# Fitting a nanobody to a bacterial thioredoxin-like fold

The site on this bacterial thioredoxin-like fold domain-containing protein posed a mixed chemical problem. Built largely from loops, it placed a tryptophan, valines and alanines beside charged side chains. A binder had to cover greasy surface without leaving polar groups buried and unpaired.

Target sequence: MAAKDKHVILLVSQWCATCPDADALWRKLQAEYGFKYEVLDVAQPEGRMWAKKLVVRAVPSTIIDGKLVFVGVPDEAEARKAIES

Starting nanobody: EVQLVESGGGLVQPGGSLTLSCAASGFTFSNLYVAWYRQAPGKKRELVAGIHSDGRASYMDSVKGRFTISRDNAKNSVYLQMNSLRAEDTAVYYCATTKELRGYFVLEEWMDLWGQGTLVTVSS

A model of the two together, with the target as the first chain:
């Protein structure tokens, strides 16, 4: 699947001091690869729905095409690999 | 056995200070998110402060500038320094974590290890 056709969701919380680092990483990669990118707060209905569905216990967490792929701030090389595969 | 033990609570005057301690036994705090919660009589338990695996901290608005959370990995402990205490800070204080090493912030419903609590009373 081409990287630009992927859908990346970052789950965050206002209590999460490291969530901005994950957001900065994915925005950098979005500019490079062109995938759809959303940031959802787990305190809001849509973010809560994703966290419950995928049993996400911690943030930041990265969902790619409906699957939980990263928990925590991803390593850049691993994030590139995930978006390119 | 795996447990968290809070200590340092007590009776203090308004404007006073206390240091709460949370010691982990049977496991290691390093690389875990650790949080302090408090519950006043008749109130819902609320998140007060949290410390991330990389040492960054977050605070509820009403305690910013008065409370400081810190971690000492050598003592396997987390601390909450409480300054300029007010009557509304009166509560049982709990430390909490999860045994899973994932992410940086863990929501209350996902915390699976809680201390017994330590009572802080702020009264003249």
């Amino acid at each position: 699947m081409a990287a630009k056709d992927k859908h990346v969701i970052l789950l965050v919380s206002q209590w999460c001091a490291t969530c901005p680092d994950a957001d900065a990483l994915w925005r950098k990669l979005q500019a490079e690869y062109g995938f759809k990118y959303e940031v959802l707060d787990v305190a809001q209905p849509e973010g809560r729905m994703w966290a419950k569905k995928l049993v996400v216990r911690a943030v930041p967490s990265t969902i790619i095409d409906g699957k939980l792929v990263f928990v925590g701030v991803p390593d850049e090389a691993e994030a590139r690999k995930a978006i390119e595969s | 056995e795996v447990q968290l033990v809070e200590s340092g609570g007590g009776l203090v005057q308004p404007g006073g200070s206390l240091t709460l301690s949370c010691a982990a036994s049977g496991f290691t705090f390093s690389n875990l998110y650790v949080a302090w919660y408090r519950q006043a009589p008749g109130k819902k338990r609320e998140l007060v402060a949290g410390i991330h695996s990389d040492g960054r901290a977050s605070y509820m608005d009403s305690v910013k500038g008065r409370f400081t959370i810190s971690r000492d990995n050598a003592k396997n402990s987390v601390y909450l320094q409480m300054n300029s205490l007010r009557a509304e800070d009166t509560a049982v204080y709990y430390c909490a974590t999860t045994k899973e090493l994932r992410g940086y912030f863990v929501l209350e419903e996902w915390m699976d290890l809680w201390g017994q609590g330590t009572l802080v009373t702020v009264s003249s």

All structures and outcomes here are unverified predictions, computed rather than measured. Numbering runs sequentially along each chain, without an antibody scheme.

## CDR3 and the loops it covered

The first mutant changed binder Phe105 to Met and Trp110 to Leu, both in CDR3, the third binding loop. Phe105 had rested against target Ser13, Trp15, Cys16 and Val59, sharing a backbone hydrogen bond with Val59, while Trp110 lay on target Arg57. Against the target, this variant was predicted to perform worse than the starting design. It could not be placed reliably, perhaps because smaller side chains could not stand in for broad rings.

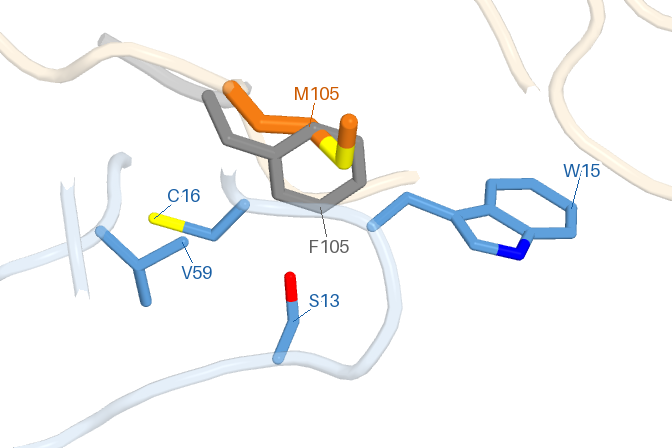
Phe105 to Met, with the old side chain gray, the new one orange, and target Ser13, Trp15, Cys16 and Val59 blue. Only one of the repeated predictions is pictured each time, with dashes for its possible hydrogen bonds; the description keeps to bonds found in a majority of the models.

Next, binder Val106 to Phe was paired with Trp110 to Gln. Val106 had only grazed target Arg57 and Ala58. If tested, this pair should come out behind the starting design. No dependable pose emerged, so either added bulk or the lost tryptophan could have been responsible.

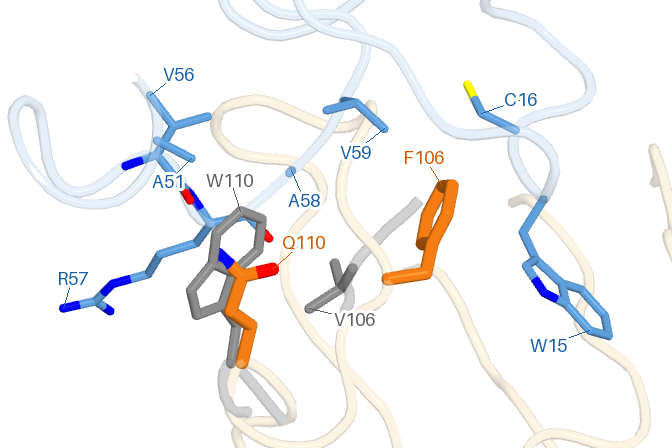
Trp110 to Gln and Val106 to Phe, overlaid on the earlier pose near target Trp15, Arg57 and Ala58.

Another mutant combined binder Glu100 to Arg, Val106 to Ala and Met111 to Phe. Glu100 had formed a salt bridge with target Arg57, whereas Met111 had no lasting contact. The change was predicted to hurt binding. Its geometry was uncertain, though repulsion between the arginines was a plausible contributor.

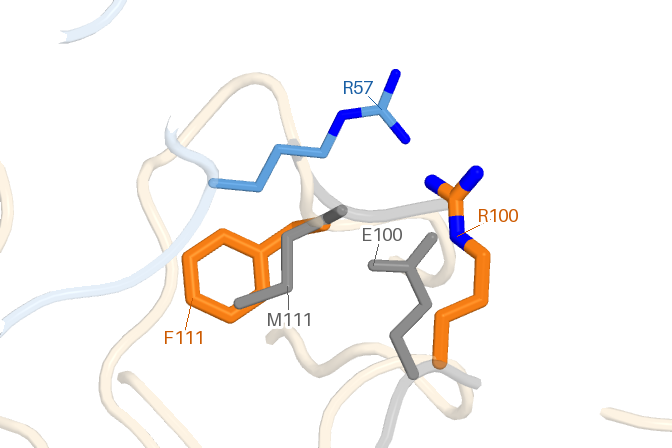
Glu100 to Arg and Met111 to Phe, shown with target Arg57.

## Around target Trp15 and Val42

In CDR2, binder Ser58 to Thr added a methyl group to a residue that touched target Trp15 and hydrogen-bonded to its backbone. In the model, the mutant looked like a step backward. It had no trustworthy placement, so contacts could not explain the loss.

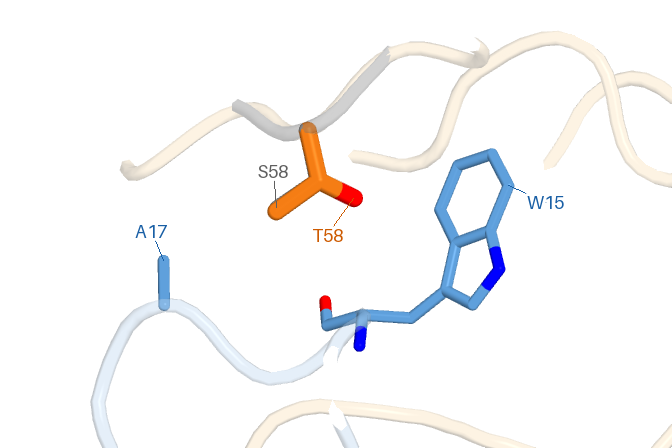
Ser58 to Thr, overlaid on the earlier pose beside target Trp15 and Ala17.

Binder Leu107 to Arg replaced the CDR3 side chain resting on target Val42. This variant was computed to perform worse than the starting design. Its position was unresolved, but a charge probably suited that nonpolar contact poorly.

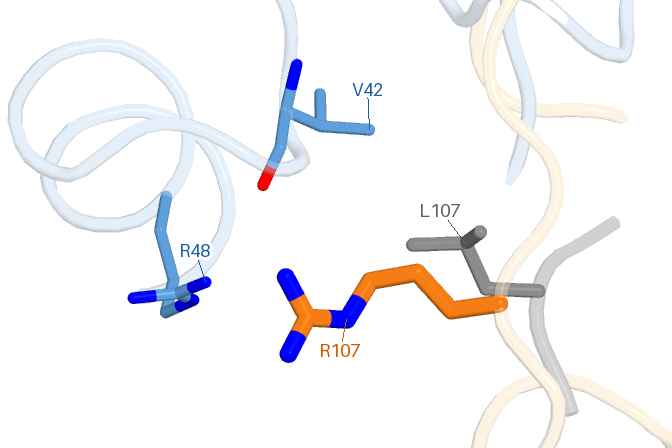
Leu107 to Arg, overlaid on the earlier pose near target Val42 and Arg48.

The next mutant carried binder His52 to Asn, Ser58 to Thr and Leu101 to Ser. His52, in CDR2, had touched target Cys16 and Ala17 and hydrogen-bonded to the Ala17 backbone; Leu101, in CDR3, had no persistent partner. If tested, this combination should come out ahead of the start, and it became the best design so far.

Thr58 kept the serine's contacts and also reached target Ala17. Asn52 merely brushed target Ala17 and Thr18, and Ser101 brushed target Ala58. Since Thr58 alone had fared worse, the gain apparently depended on one or both of its companions.

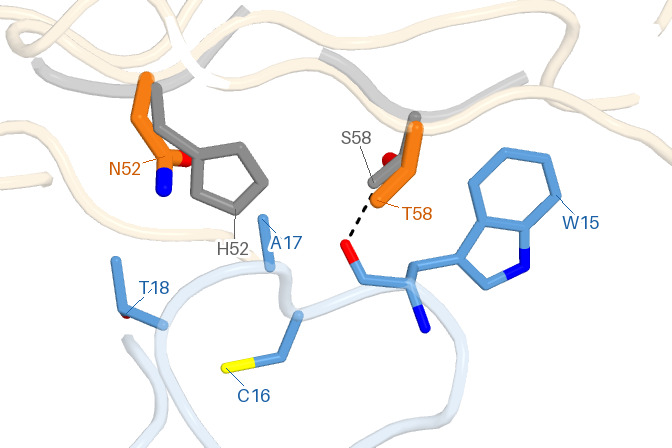
Ser58 to Thr and His52 to Asn beside target Trp15, Cys16, Ala17 and Thr18.

## The loop around target Arg57

On that background, binder Thr98 to Asn altered a CDR3 residue with no regular target contact. The change was predicted to help binding and was carried forward. Asn98 only skimmed target Arg57, but binder Trp110 gained contact with target Val42, Ala51 and Ala58. The benefit may therefore have been indirect, through better seating of the loop.

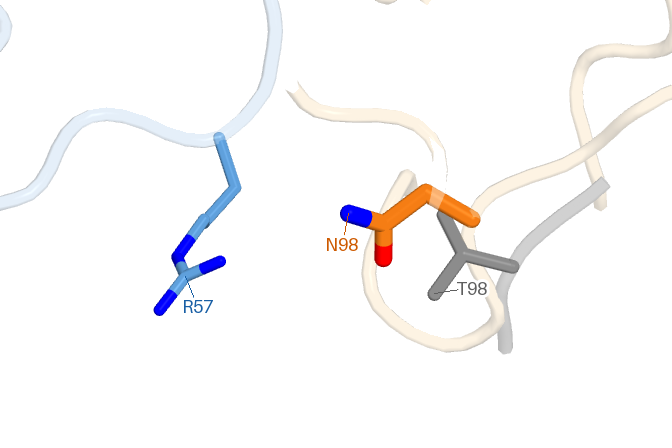
Thr98 to Asn, shown with target Arg57.

Binder Val106 to Ile enlarged the side chain that lightly touched target Arg57 and Ala58. Honestly, the modelled mutant looked like a step backward. Ile106 grazed only Arg57, and binder Trp110 lost contact with target Ala51 and Val59. The extra bulk may have shifted the rest of CDR3.

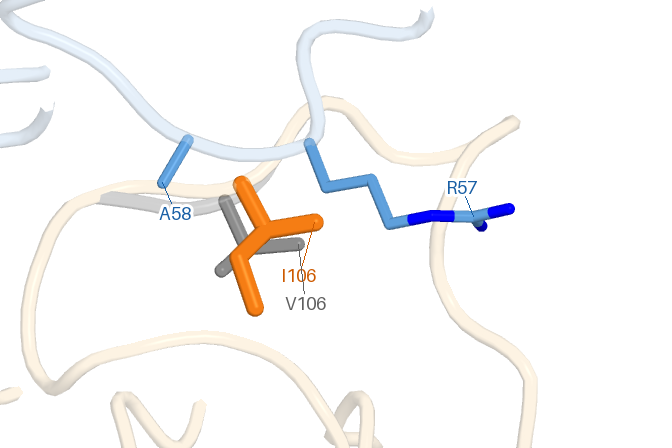
Val106 to Ile near target Arg57 and Ala58.

## Across CDR2 and CDR3

Binder Thr58 to Leu, Glu109 to Gln and Trp110 to Val came together. Thr58 had held target Trp15 and Ala17, Glu109 had formed a salt bridge with target Arg48, and Trp110 had covered target Val42, Ala51 and Val56 through Val59. The variant was predicted to perform far worse than the best design so far. No reliable complex emerged. Losing both a charge and a large ring was probably costly, but the effects could not be separated.

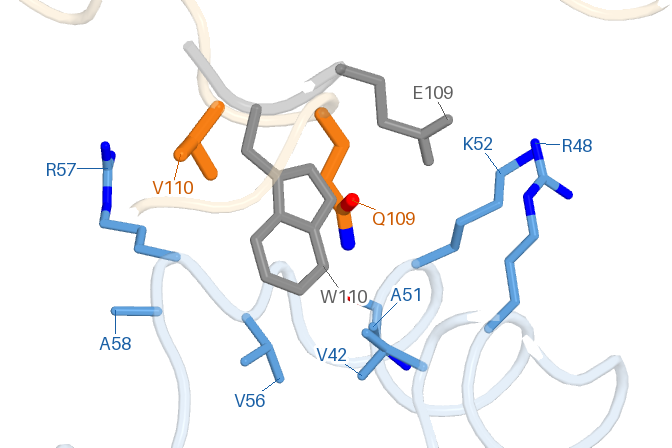
Trp110 to Val and Glu109 to Gln amid target residues including Val42, Arg48 and Arg57.

Binder Thr58 to Asn was then paired with Val106 to Ile, changing the hydrogen-bond partner of target Trp15 and a light contact with target Arg57. If tested, this mutant should come out far behind the best design so far. Asn58 still touched Trp15 but lost the hydrogen bond and the Ala17 contact, while Ile106 again grazed Arg57. Because Ile106 alone had cost less, asparagine probably added to the damage.

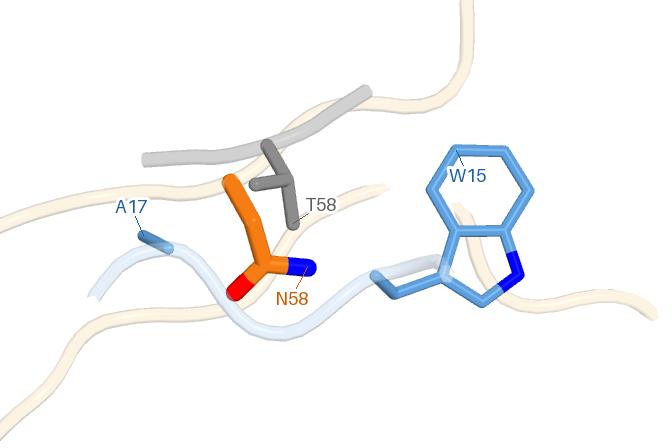
Thr58 to Asn beside target Trp15 and Ala17.

Binder Tyr104 to Arg and Phe105 to Leu replaced neighbouring rings. Tyr104 had lain against target Thr18 and Gly72, and Phe105 still sat between the target's Trp15 loop and Val59. The change was predicted to hurt binding greatly. The mutant had no well-defined pose, suggesting that at least one ring helped to anchor CDR3.

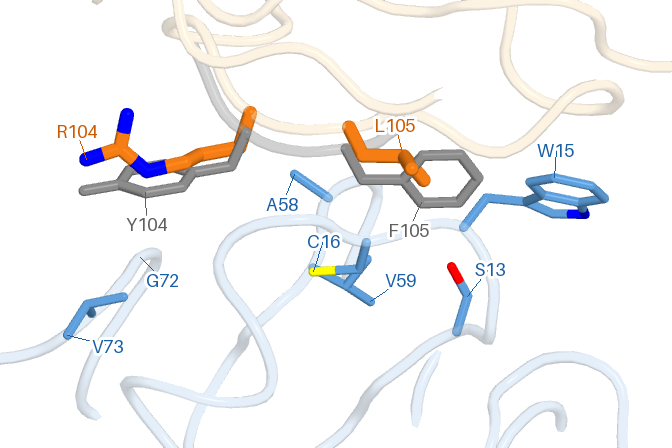
Phe105 to Leu and Tyr104 to Arg near target Trp15, Cys16, Val59 and Gly72.

Another mutant joined binder Thr58 to Val with Asn98 to Gln. The first exchanged a hydroxyl for a methyl beside target Trp15, and the second lengthened the amide that skimmed target Arg57. In the model, this looked like an improvement, and both replacements were kept.

Val58 gave up the hydrogen bond but stayed against target Trp15 and Ala17. Gln98 lay along target Arg57 and hydrogen-bonded to its backbone. Binder Asp112 gained a salt bridge with that arginine, although Trp110 lost target Ala51. Glutamine's longer reach may have outweighed the losses, but neither replacement was tried alone.

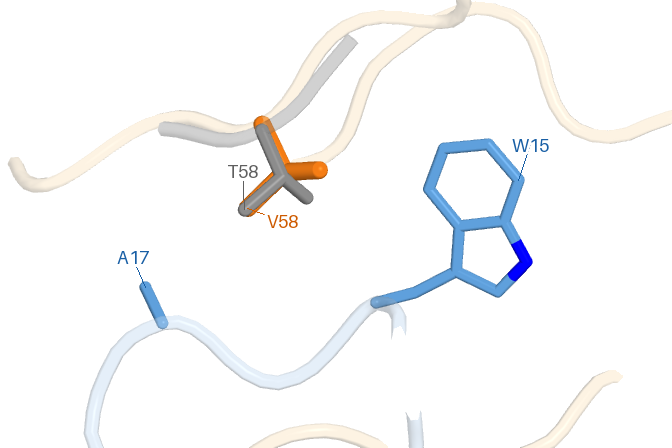
Thr58 to Val beside target Trp15 and Ala17.

## CDR3 against target Arg57 to Val59

Binder Phe105 to Ile and Val106 to Ala changed the residue whose backbone paired with target Val59, along with its neighbour at the edge of target Arg57. The variant was predicted to perform far worse than the best design so far. Ile105 touched only target Ala58, and Ala106 made faint contacts. Binder Tyr104 left target Gly72, met Cys16 and took over the bond to Val59. The loop had apparently slipped by one residue, perhaps to put another ring where phenylalanine had been.

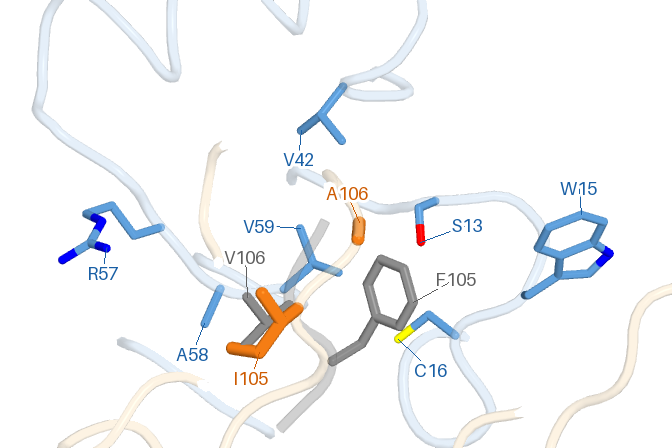
Phe105 to Ile and Val106 to Ala near target Trp15, Cys16, Ala58 and Val59.

Binder Trp110 to Ile was made alone. The tryptophan had spanned target Val42 and Val56 through Val59, with a backbone hydrogen bond to Arg57. If tested, this mutant should come out far behind the best design so far. It could not be positioned with confidence. Isoleucine is also hydrophobic, so the ring's breadth and shape probably mattered.

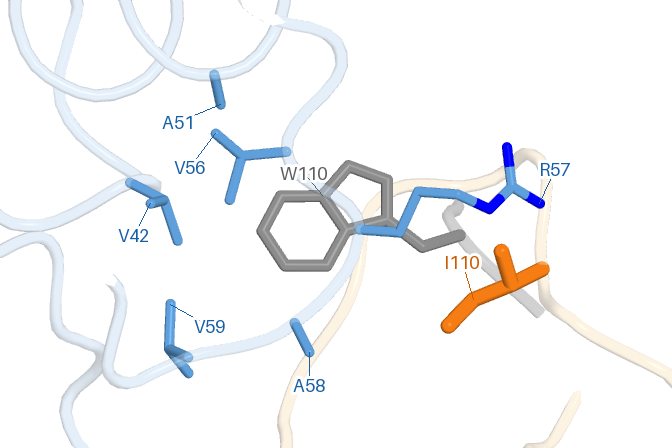
Trp110 to Ile among target Val42, Ala51 and Val56 through Val59.

Binder Gln98 to Ile replaced the amide that bonded to the backbone of target Arg57. The change was predicted to hurt binding severely. Ile98 still touched Arg57 but made no hydrogen bond, suggesting that contact alone was insufficient here.

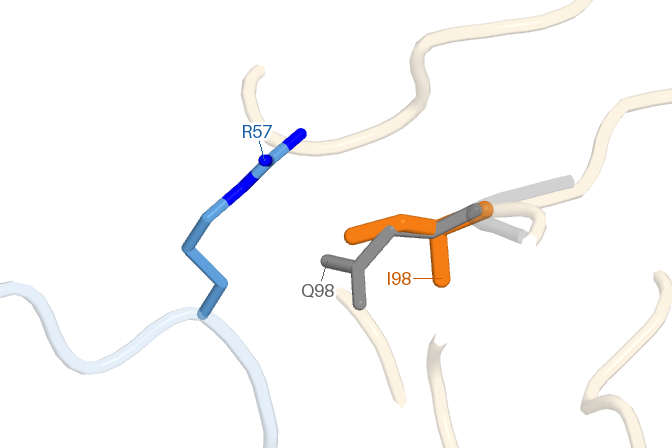
Gln98 to Ile, shown with target Arg57.

Binder Trp110 to His and Asp112 to Glu altered both the ring covering the target's Arg57 loop and that arginine's salt-bridge partner. The modelled mutant looked like a step backward. His110 touched only Arg57, and Glu112 had no stable contact. Binder Gln98 lost its hold on Arg57, and binder Arg56 left target Thr18. A new backbone hydrogen bond between binder Leu107 and target Arg57 apparently could not compensate.

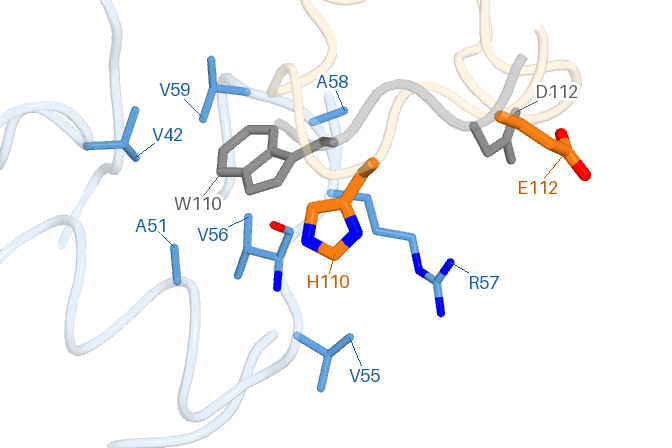
Trp110 to His and Asp112 to Glu near target Val42, Ala51 and Val55 through Val59.

## The whole interface

The best design overall carried His52 to Asn, Ser58 to Val, Thr98 to Gln and Leu101 to Ser. It was predicted to be far better than the start, with moderate confidence in its modelled interface.

Final nanobody: EVQLVESGGGLVQPGGSLTLSCAASGFTFSNLYVAWYRQAPGKKRELVAGINSDGRAVYMDSVKGRFTISRDNAKNSVYLQMNSLRAEDTAVYYCATQKESRGYFVLEEWMDLWGQGTLVTVSS

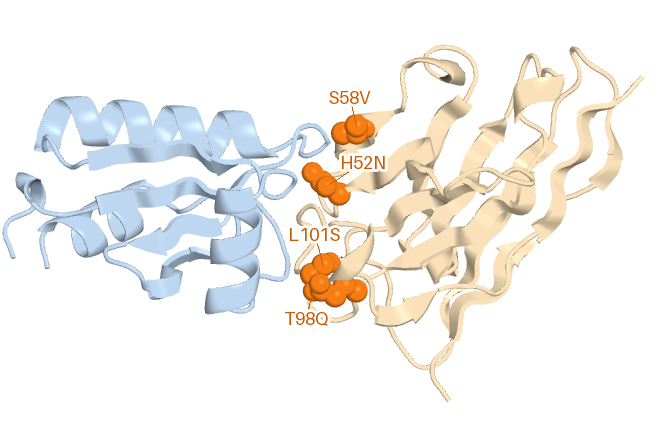
The final complex, with the target pale blue, the binder pale orange and side chains that differ from the start as orange spheres.

The predictions favored large aromatic anchors in CDR3: Phe105 against target Trp15, Cys16 and Val59, and Trp110 across target Val42 and the Arg57 loop. Evidence was more direct for Trp110, since Phe105 was never changed alone. They also favored an amide at binder position 98, with glutamine reaching the backbone of target Arg57, and a compact side chain at binder position 58, whose value depended on accompanying replacements.

Around this core, the preferred design kept binder Leu47 on target Trp15, Tyr104 on target Gly72 and Leu107 on target Val42. Binder Arg56, Glu109 and Asp112 formed salt bridges with target Asp21, Arg48 and Arg57, respectively. In the binder, the predictions argued against shrinking the anchors, enlarging Val106, placing arginine at 107 or isoleucine at 98, and probably against asparagine at 58.